Interviewer: The target is an HTH HARE-type domain-containing protein from Nocardioides, possibly just one domain of it, and the binder is a nanobody.

The target sequence: MPMPPPNPTTDGRSDPQTRHEVQQVVRALREEGPAPVTRLEEVLGARFWDDGRFEHAVAVALTEGLVRRGTDGALASS

The starting binder: QVQLVESGGGLVQAGGSLRLSCAASGSIENVDIMGWYRQAPGKQRELVAAIIEGLKPVYADSVKGRFTLSRDNAKNTVYLQMNSLKPEDTAVYYCNVYTGREYWGQGTQVTVSS

Co-folded model of the target and the binder:
């Protein structure tokens, strides 16, 4: 029998700052529709976020299935 | 279906280095994320480092400047070079891959003795 995967809910994905940042990413994609990551960076002002925070939020959004990447590389809200 | 093969863990003295490898097999088109998490006994699992397609790598604050993540796209392999290791880095390190579905390795033990 396969062992269940480790539970990721406690691995830096559940803190309030991360949750808010993830929601900003999802909301931006809902408003923009499918968009390249460079457009998302522009819309959210990602250059003004603390280093690594934007990338982490995108990773979490993808891992949780809130965002997906299409075959052309664009991100979209799920 | 993706299968992950981790290697490179072991015992090392403080100040030392290790290089972890994680090779992903099977169909690997649409790999969005490859990276590493770690979990020490009695602690929560935490992100160590990840490469997200189209973005610069992300690192936990506790490892910035000491650990370097790299990816060999031709081999679908991610590496974690760990330098200046500290006893606080002792943990099981798990490879993590996301392709639309999340995959985890079985973990490799890293032990840093003082």
């Amino acid at each position: 029998m396969p062992m269940p995967p480790p539970n990721p809910t406690t691995d830096g994905r559940s803190d309030p700052q991360t949750r808010h940042e993830v929601q900003q990413v999802v909301r931006a994609l809902r408003e923009e529709g499918p968009a390249p990551v460079t457009r998302l960076e522009e819309v959210l002002g990602a250059r003004f976020w603390d280093d690594g925070r934007f990338e982490h939020a995108v990773a979490v959004a993808l891992t949780e299935g809130l965002v997906r990447r299409g075959t052309d590389g664009a991100l979209a809200s799920s | 279906q993706v299968q992950l093969v981790e290697s490179g863990g072991g015992l090392v003295q403080a100040g030392g280095s290790l290089r972890l490898s994680c090779a992903a097999s099977g169909s690997i088109e649409n790999v969005d994320i490859m990276g590493w998490y770690r979990q020490a006994p009695g602690k929560q699992r935490e992100l160590v480092a990840a490469i997200i397609e189209g973005l610069k790598p992300v690192y936990a604050d506790s490892v910035k400047g000491r650990f370097t993540l790299s990816r060999d796209n031709a081999k679908n392999t991610v590496y974690l070079q760990m330098n200046s290791l500290k006893p606080e880095d002792t943990a099981v390190y798990y490879c993590n891959v996301y392709t639309g579905r999340e995959y985890w390795g079985q973990g490799t033990q890293v032990t840093v003795s003082s």

Where does the binder sit?

Designer: Mainly against the target's helical stretch from E55 to T63, with V37 nearby, R69 on a strand, and R13 and D51 in loops. Numbering is sequential along each chain, not an antibody scheme. All the structures and binding effects here come from computation, not measurement.

Interviewer: Every swap is in the binder. In CDR3, E102 forms a salt bridge with target R13 and touches T63. How does E102N affect recognition of the target?

Designer: Predicted recognition suffers, and the binder has no reliable placement. Asparagine cannot keep the salt bridge, and presumably nothing in this design compensates. The starting design remains the running best.

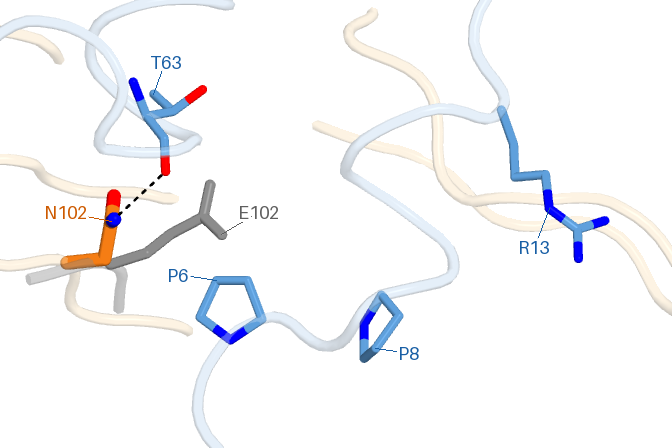
E102N near target R13 and T63, with the old side chain gray, the new one orange and target residues blue. In every panel, a dashed line is a polar contact in that particular model; a bond that most other predictions lack is treated as absent in the text.

Interviewer: Binder D32 and E53 contact target R69, binder L55 touches target V37, E55 and V58, and binder K56 pairs with target D51. Is the interaction likely to be reinforced by D32E+E53I+L55I+K56Y?

Designer: No, likely badly undermined. The model cannot settle on a binding mode. Tyrosine gives up a charge pair and isoleucine reshapes a hydrophobic contact, but the four effects cannot be separated.

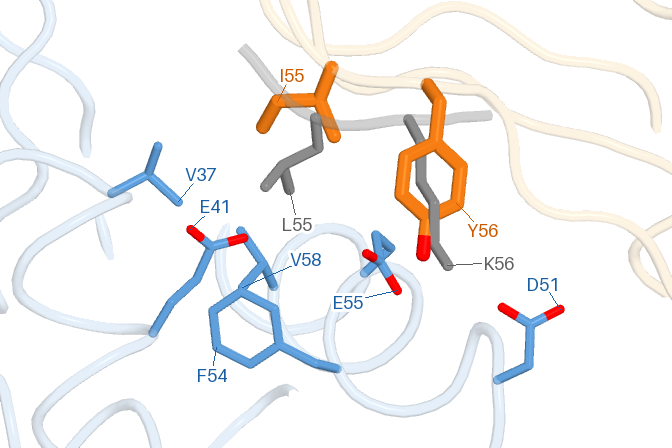
L55I and K56Y beside target V37, D51, E55 and V58.

Interviewer: CDR3's Y98 lies against target L62 and T63 and hydrogen-bonds to the L62 backbone. Does changing it along with three contacts we have met, in D32M+L55F+Y98K+E102W, damage the interface?

Designer: Yes, binding likely suffers severely, with no dependable pose. The acids that paired with target R69 and R13 both disappear, which may contribute.

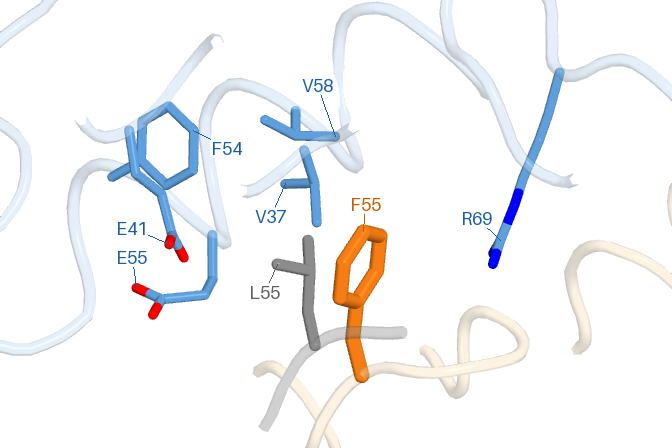
L55F among target V37, E41, F54, E55 and V58.

Interviewer: Binder V58, in CDR2, touches target G52. What does V58M+Y98I+E102N do to recognition?

Designer: Predicted recognition improves greatly, and this becomes the running best. Binder M58 reaches target E55 and H56, I98 stays against L62 and T63, and N102 hydrogen-bonds to the T63 backbone. Framework Y37 trades its hydrogen bond to target R13 for one to T63, and binder L55 adds target F54. The grip seems to shift toward the helix. E102N alone was unfavorable, so its effect probably depends on its companions.

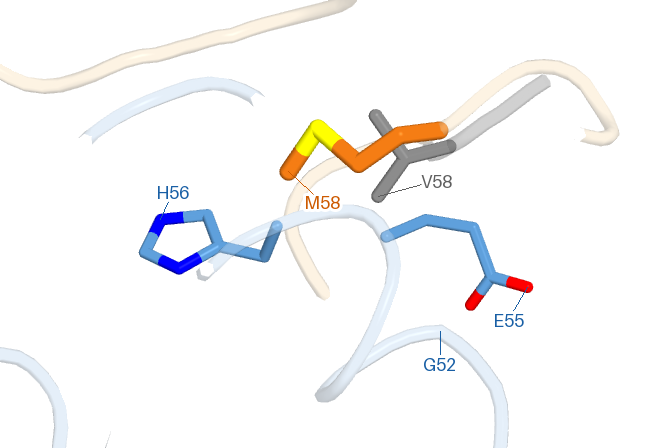
V58M beside target G52, E55 and H56.

Interviewer: CDR1's I33 rests on target A59 and L62. Would I33K+L55I+K56E+M58S, which also alters three CDR2 contacts, reinforce the interaction?

Designer: No, it is likely much weakened, and no clear pose emerges. Lysine brings charge to a nonpolar patch, glutamate faces the acidic target D51, and serine lacks methionine's reach. Any could matter.

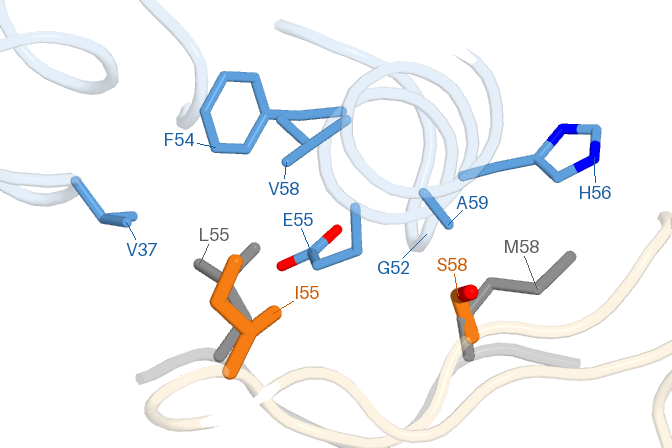
L55I and M58S near target V37, E55, H56 and V58.

Interviewer: Binder D32 pairs with target R69, I33 covers A59 and L62, and N102 holds the T63 backbone. Does D32Y+I33G+N102E harm the interface?

Designer: Yes, predicted binding falls sharply, and the binder sits differently. Its Y32 moves onto target L62 and T63, G33 makes no lasting contact, and E102 hydrogen-bonds to target S14 and H56. These new contacts apparently cannot replace the old arrangement.

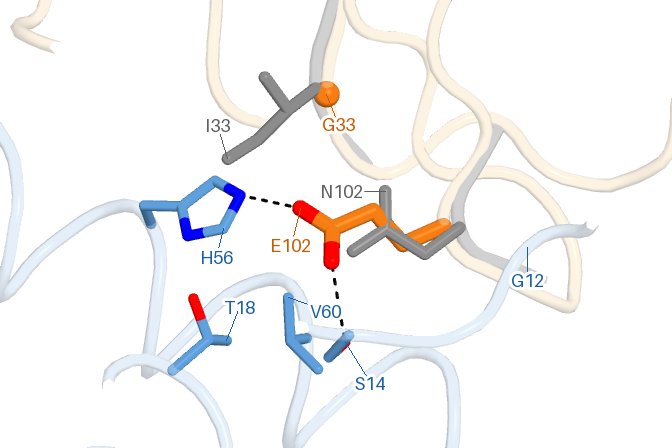
N102E and I33G, with target S14, H56 and V60.

Interviewer: In CDR2, I52 touches target E55 and A59. Can you help me understand the effect of I52V on recognition?

Designer: It looks essentially the same in the prediction. Valine touches target A59 and L62, while framework K64 loses its salt bridge to target D51. A smaller branched hydrophobe seems tolerated, but the running best stays as it is.

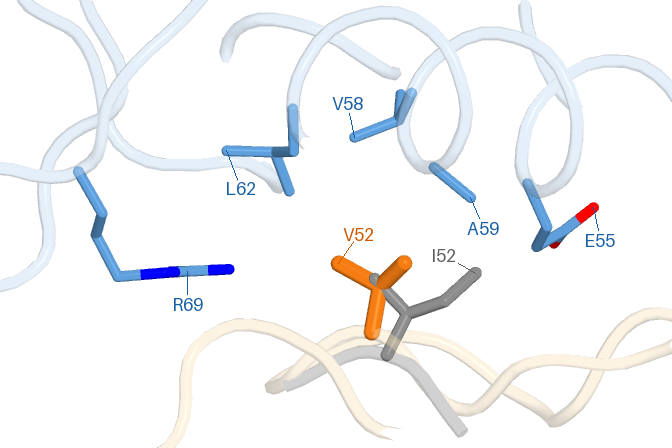
I52V near target E55, A59 and L62.

Interviewer: Binder K56 pairs with target D51, M58 meets E55 and H56, and I98 meets L62 and T63. With that valine included, is I52V+K56R+M58V+I98Y likely to strengthen the interaction?

Designer: No, it likely undermines it considerably. Binder R56 pairs with target E55 instead, and Y98 regains its bond to the L62 backbone. But target T63 loses its close contact with binder Y37 and its hydrogen bonds from N96 and N102. That may be the cost, and since I52V alone was neutral, suspicion falls on the other swaps.

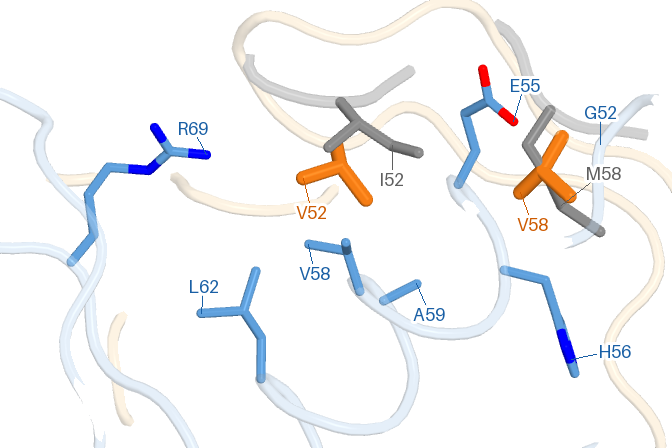
I52V and M58V along target E55, H56, A59 and L62.

Interviewer: Binder G54 only grazes target V37, while D32 and N102 hold R69 and T63. Could you tell me whether D32E+G54I+N102P damages the interface?

Designer: Yes, binding likely suffers heavily, and the placement becomes uncertain. Isoleucine and proline both restrict the backbone, so distorted loops are plausible, though the longer acid could also be responsible.

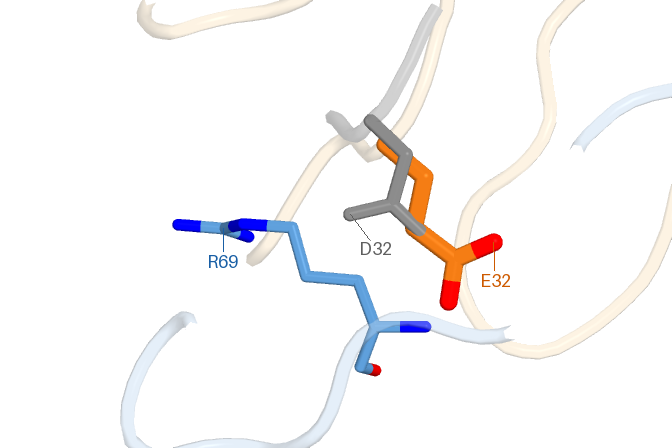
D32E beside target R69.

Interviewer: Binder L55 nestles among target V37, F54, E55 and V58. How does recognition respond to L55E?

Designer: It is predicted to suffer greatly, with no trustworthy pose. This single swap puts a charge into a largely hydrophobic patch bordered by target E41 and E55. Both the cost of burying it and repulsion from those acids probably count.

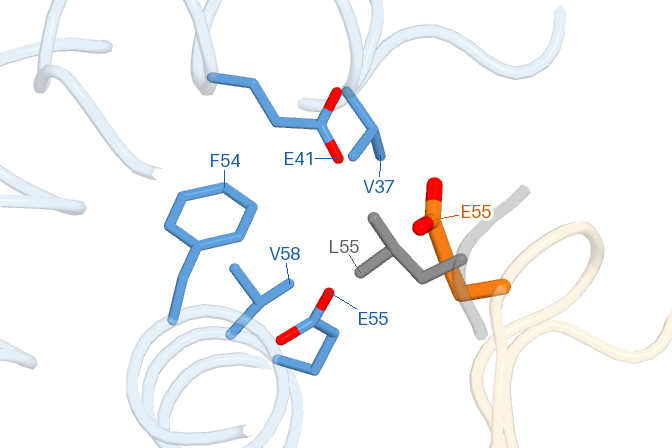
L55E among target V37, E41, F54, E55 and V58.

Interviewer: Binder D32 and K56 form salt bridges, and M58 and I98 lie against the helix. Is the interaction reinforced by D32W+K56Y+M58K+I98H?

Designer: No, likely deeply undermined, and the model finds no convincing fit. Two charge pairs go and two nonpolar contacts turn polar, so I cannot single out a cause.

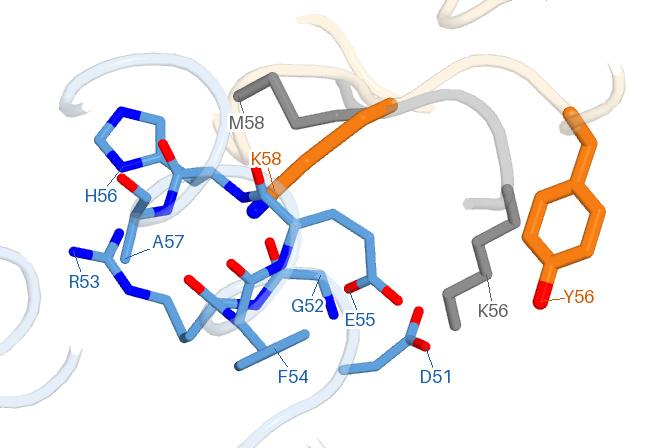
M58K and K56Y near target D51, E55 and H56.

Interviewer: Binder M34 and T99 have no persistent target contact, I52 touches target E55 and A59, and E53 lies against R69 with a backbone hydrogen bond. Does M34L+I52V+E53K+T99V hurt the interface?

Designer: No, it likely benefits binding, and it is the new running best. Binder V52 touches target V58, A59 and L62. K53 keeps the bond to R69, as a backbone bond can despite a charge reversal. L34 and V99 stay off the target. Lysine might suit the nearby target acids, but the contacts do not establish the source of the gain.

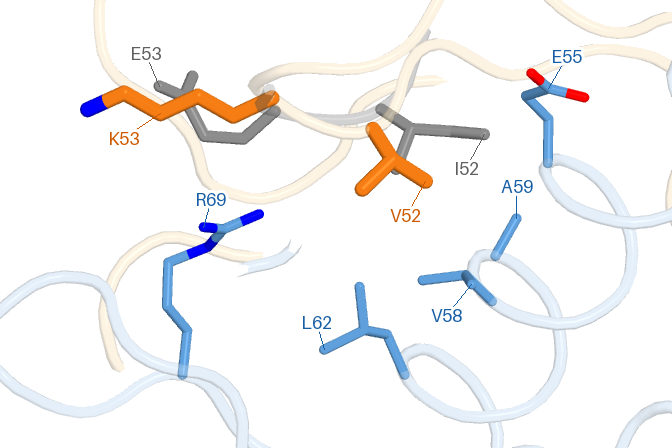
I52V and E53K near target V58, A59, L62 and R69.

Interviewer: Now binder V52 covers that patch, I98 touches target L62, and N102 bonds to T63. What is the effect of V52T+I98W+N102T on recognition?

Designer: Predicted recognition drops steeply, leaving no reliable pose. Threonine brings a hydroxyl to a nonpolar surface, tryptophan may crowd the helix, and the shorter side chain at 102 may miss its partner.

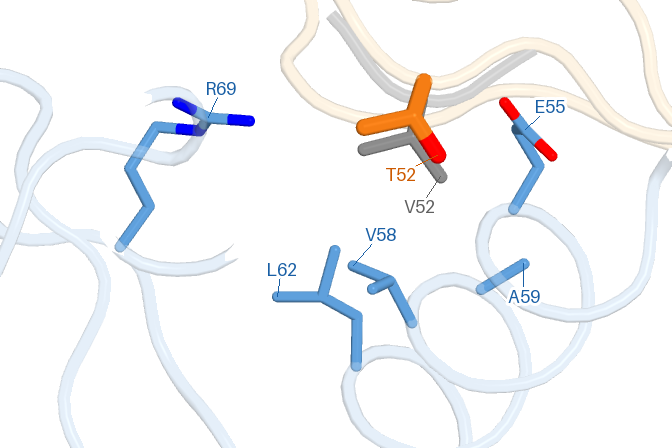
V52T beside target V58, A59 and L62.

Interviewer: Staying with binder I98 and its contact with target L62, is I98R likely to reinforce the interaction?

Designer: No, likely to undermine it. Arginine still touches L62, and binder R45 and K64 gain hydrogen bonds to the backbone of target P6 and D51. However, binder N96 loses its bond to target T63. I infer that a compact hydrophobe at 98 lets its neighbors approach T63 more easily.

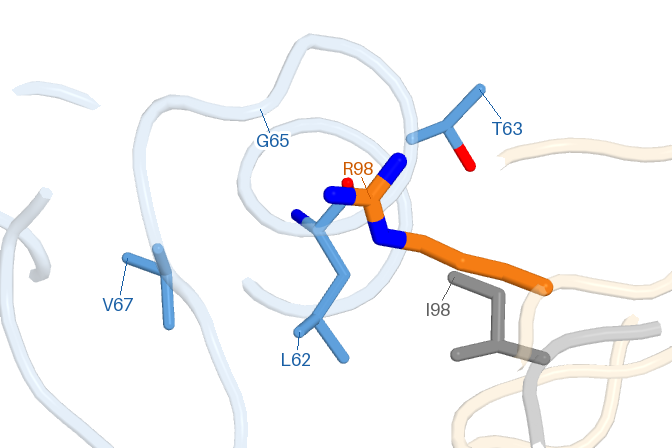
I98R near target L62 and T63.

Interviewer: CDR1's E29 makes no regular contact with the target. Does E29A damage the interface?

Designer: No, binding likely holds at about the same level. Alanine also stays clear, probably explaining the indifference, although binder K64 gains a bond to the backbone of target D51. The swap is not kept.

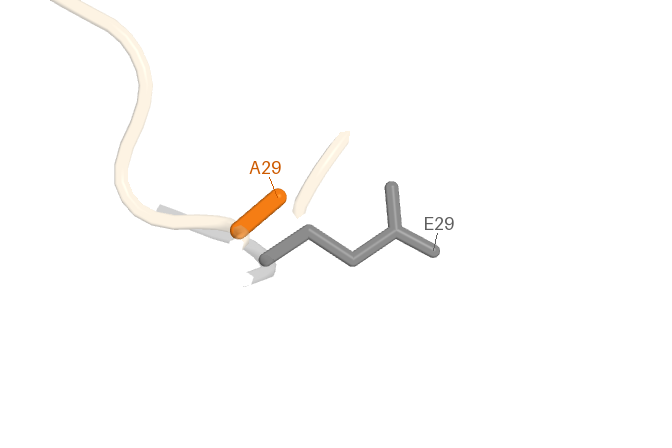
E29A, with no target residue close enough to be drawn.

Interviewer: In the running best, binder I33 touches only target A59. How does I33L affect recognition?

Designer: Predicted recognition improves, and the swap is carried forward. Leucine reaches both A59 and L62. It is the same size as isoleucine but branches farther from the backbone, which probably fits this nonpolar surface better.

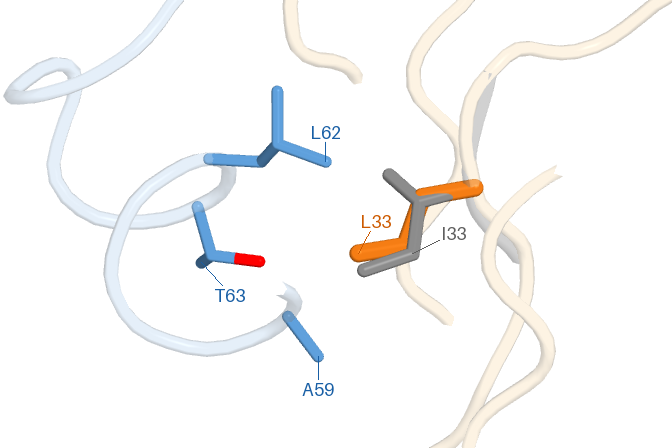
I33L beside target A59, L62 and T63.

Interviewer: Binder D32 still pairs with target R69, G54 skims V37, and L55 now touches target E41 as well. Would D32R+G54A+L55I reinforce the interaction?

Designer: No, it would likely be far weaker, with no settled binding mode. Arginine would face another arginine, suggesting repulsion, though the two CDR2 swaps may share the blame.

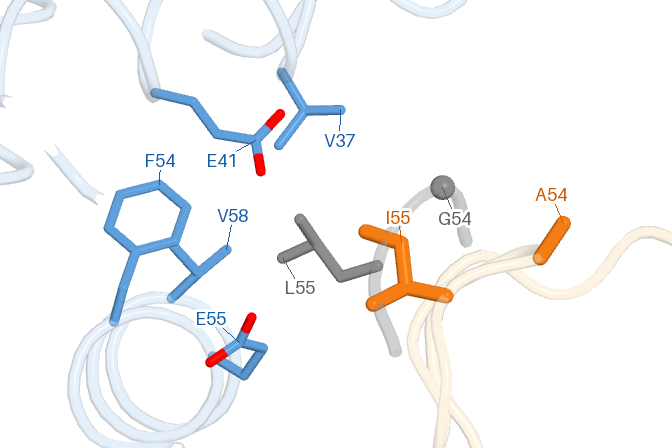
L55I and G54A near target V37, E41, F54 and V58.

Interviewer: Binder A50 just brushes target A59, and K56 now pairs with both target D51 and E55. Is D32G+A50I+K56S damaging?

Designer: Yes, binding likely suffers a great deal, and the pose changes. Binder I50 does rest on target A59, but G32 only grazes target E55 and S56 has no stable contact. Losing the salt bridges from both positions may let the binder slip.

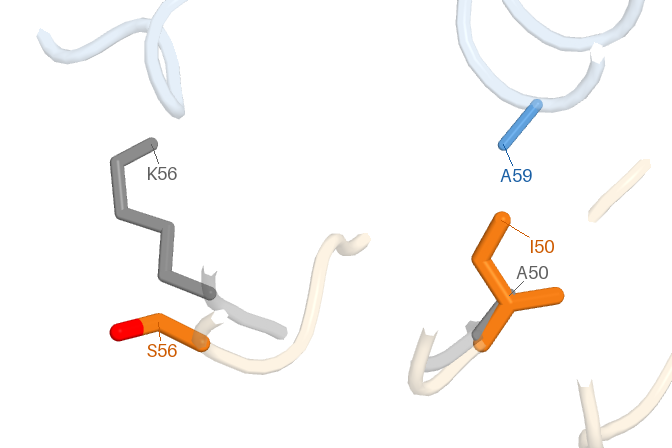
K56S and A50I, with target A59.

Interviewer: Binder G54 and L55 sit by target V37, M58 by E55 and H56, and I98 by L62. What does G54P+L55V+M58L+I98L mean for recognition?

Designer: It suffers badly in the prediction, and no pose is well supported. These residues are all nonpolar, so hydrophobicity alone seems insufficient. Side-chain reach and loop shape probably matter too.

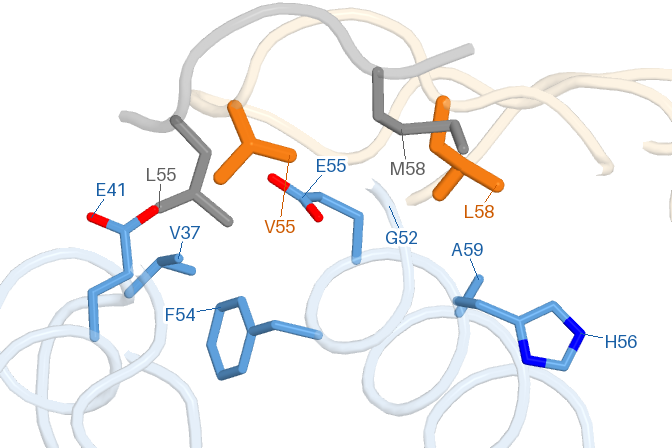
L55V and M58L near target V37, F54, E55 and H56.

Interviewer: Which design is best overall?

Designer: The one carrying I33L+M34L+I52V+E53K+V58M+Y98I+T99V+E102N. Its modelled interface is confident, and its predicted binding is far better than the starting design's.

Its sequence: QVQLVESGGGLVQAGGSLRLSCAASGSIENVDLLGWYRQAPGKQRELVAAIVKGLKPMYADSVKGRFTLSRDNAKNTVYLQMNSLKPEDTAVYYCNVIVGRNYWGQGTQVTVSS

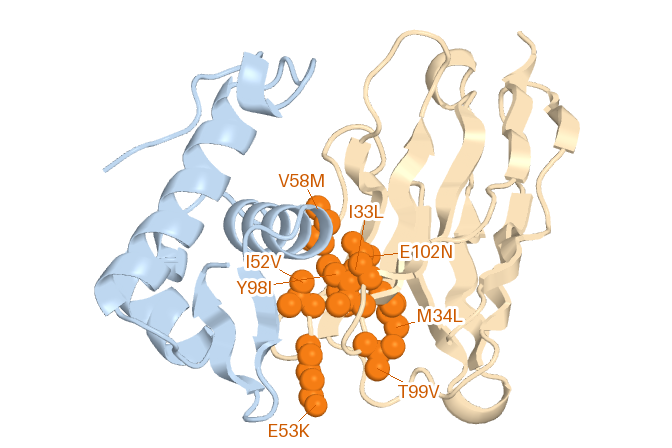
The final complex, with the target pale blue, the binder pale orange and the side chains that differ from the start as orange spheres.

Interviewer: So what does this target want from a binder?

Designer: The predictions favor fitted hydrophobic side chains along the helix. Binder L33, V52 and I98 converge on target L62, with the first two also covering A59. Binder L55 fills the patch by target V37, F54 and V58, and M58 reaches target E55 and H56.

Around these, the favored design has neutral hydrogen-bonding residues, Y37, N96 and N102, gathered at target T63. It has an acid at binder 32 for target R69, a backbone bond from 53 to the same arginine, and lysine at 56 for target D51 and E55. Positions 32 and 56 are only changed in combinations, so their individual importance is less certain.

The clearest things to avoid are an acid at binder 55 and arginine at 98. The predictions also disfavor combinations that remove those salt bridges, replace binder G54 or loosen the hold on target T63.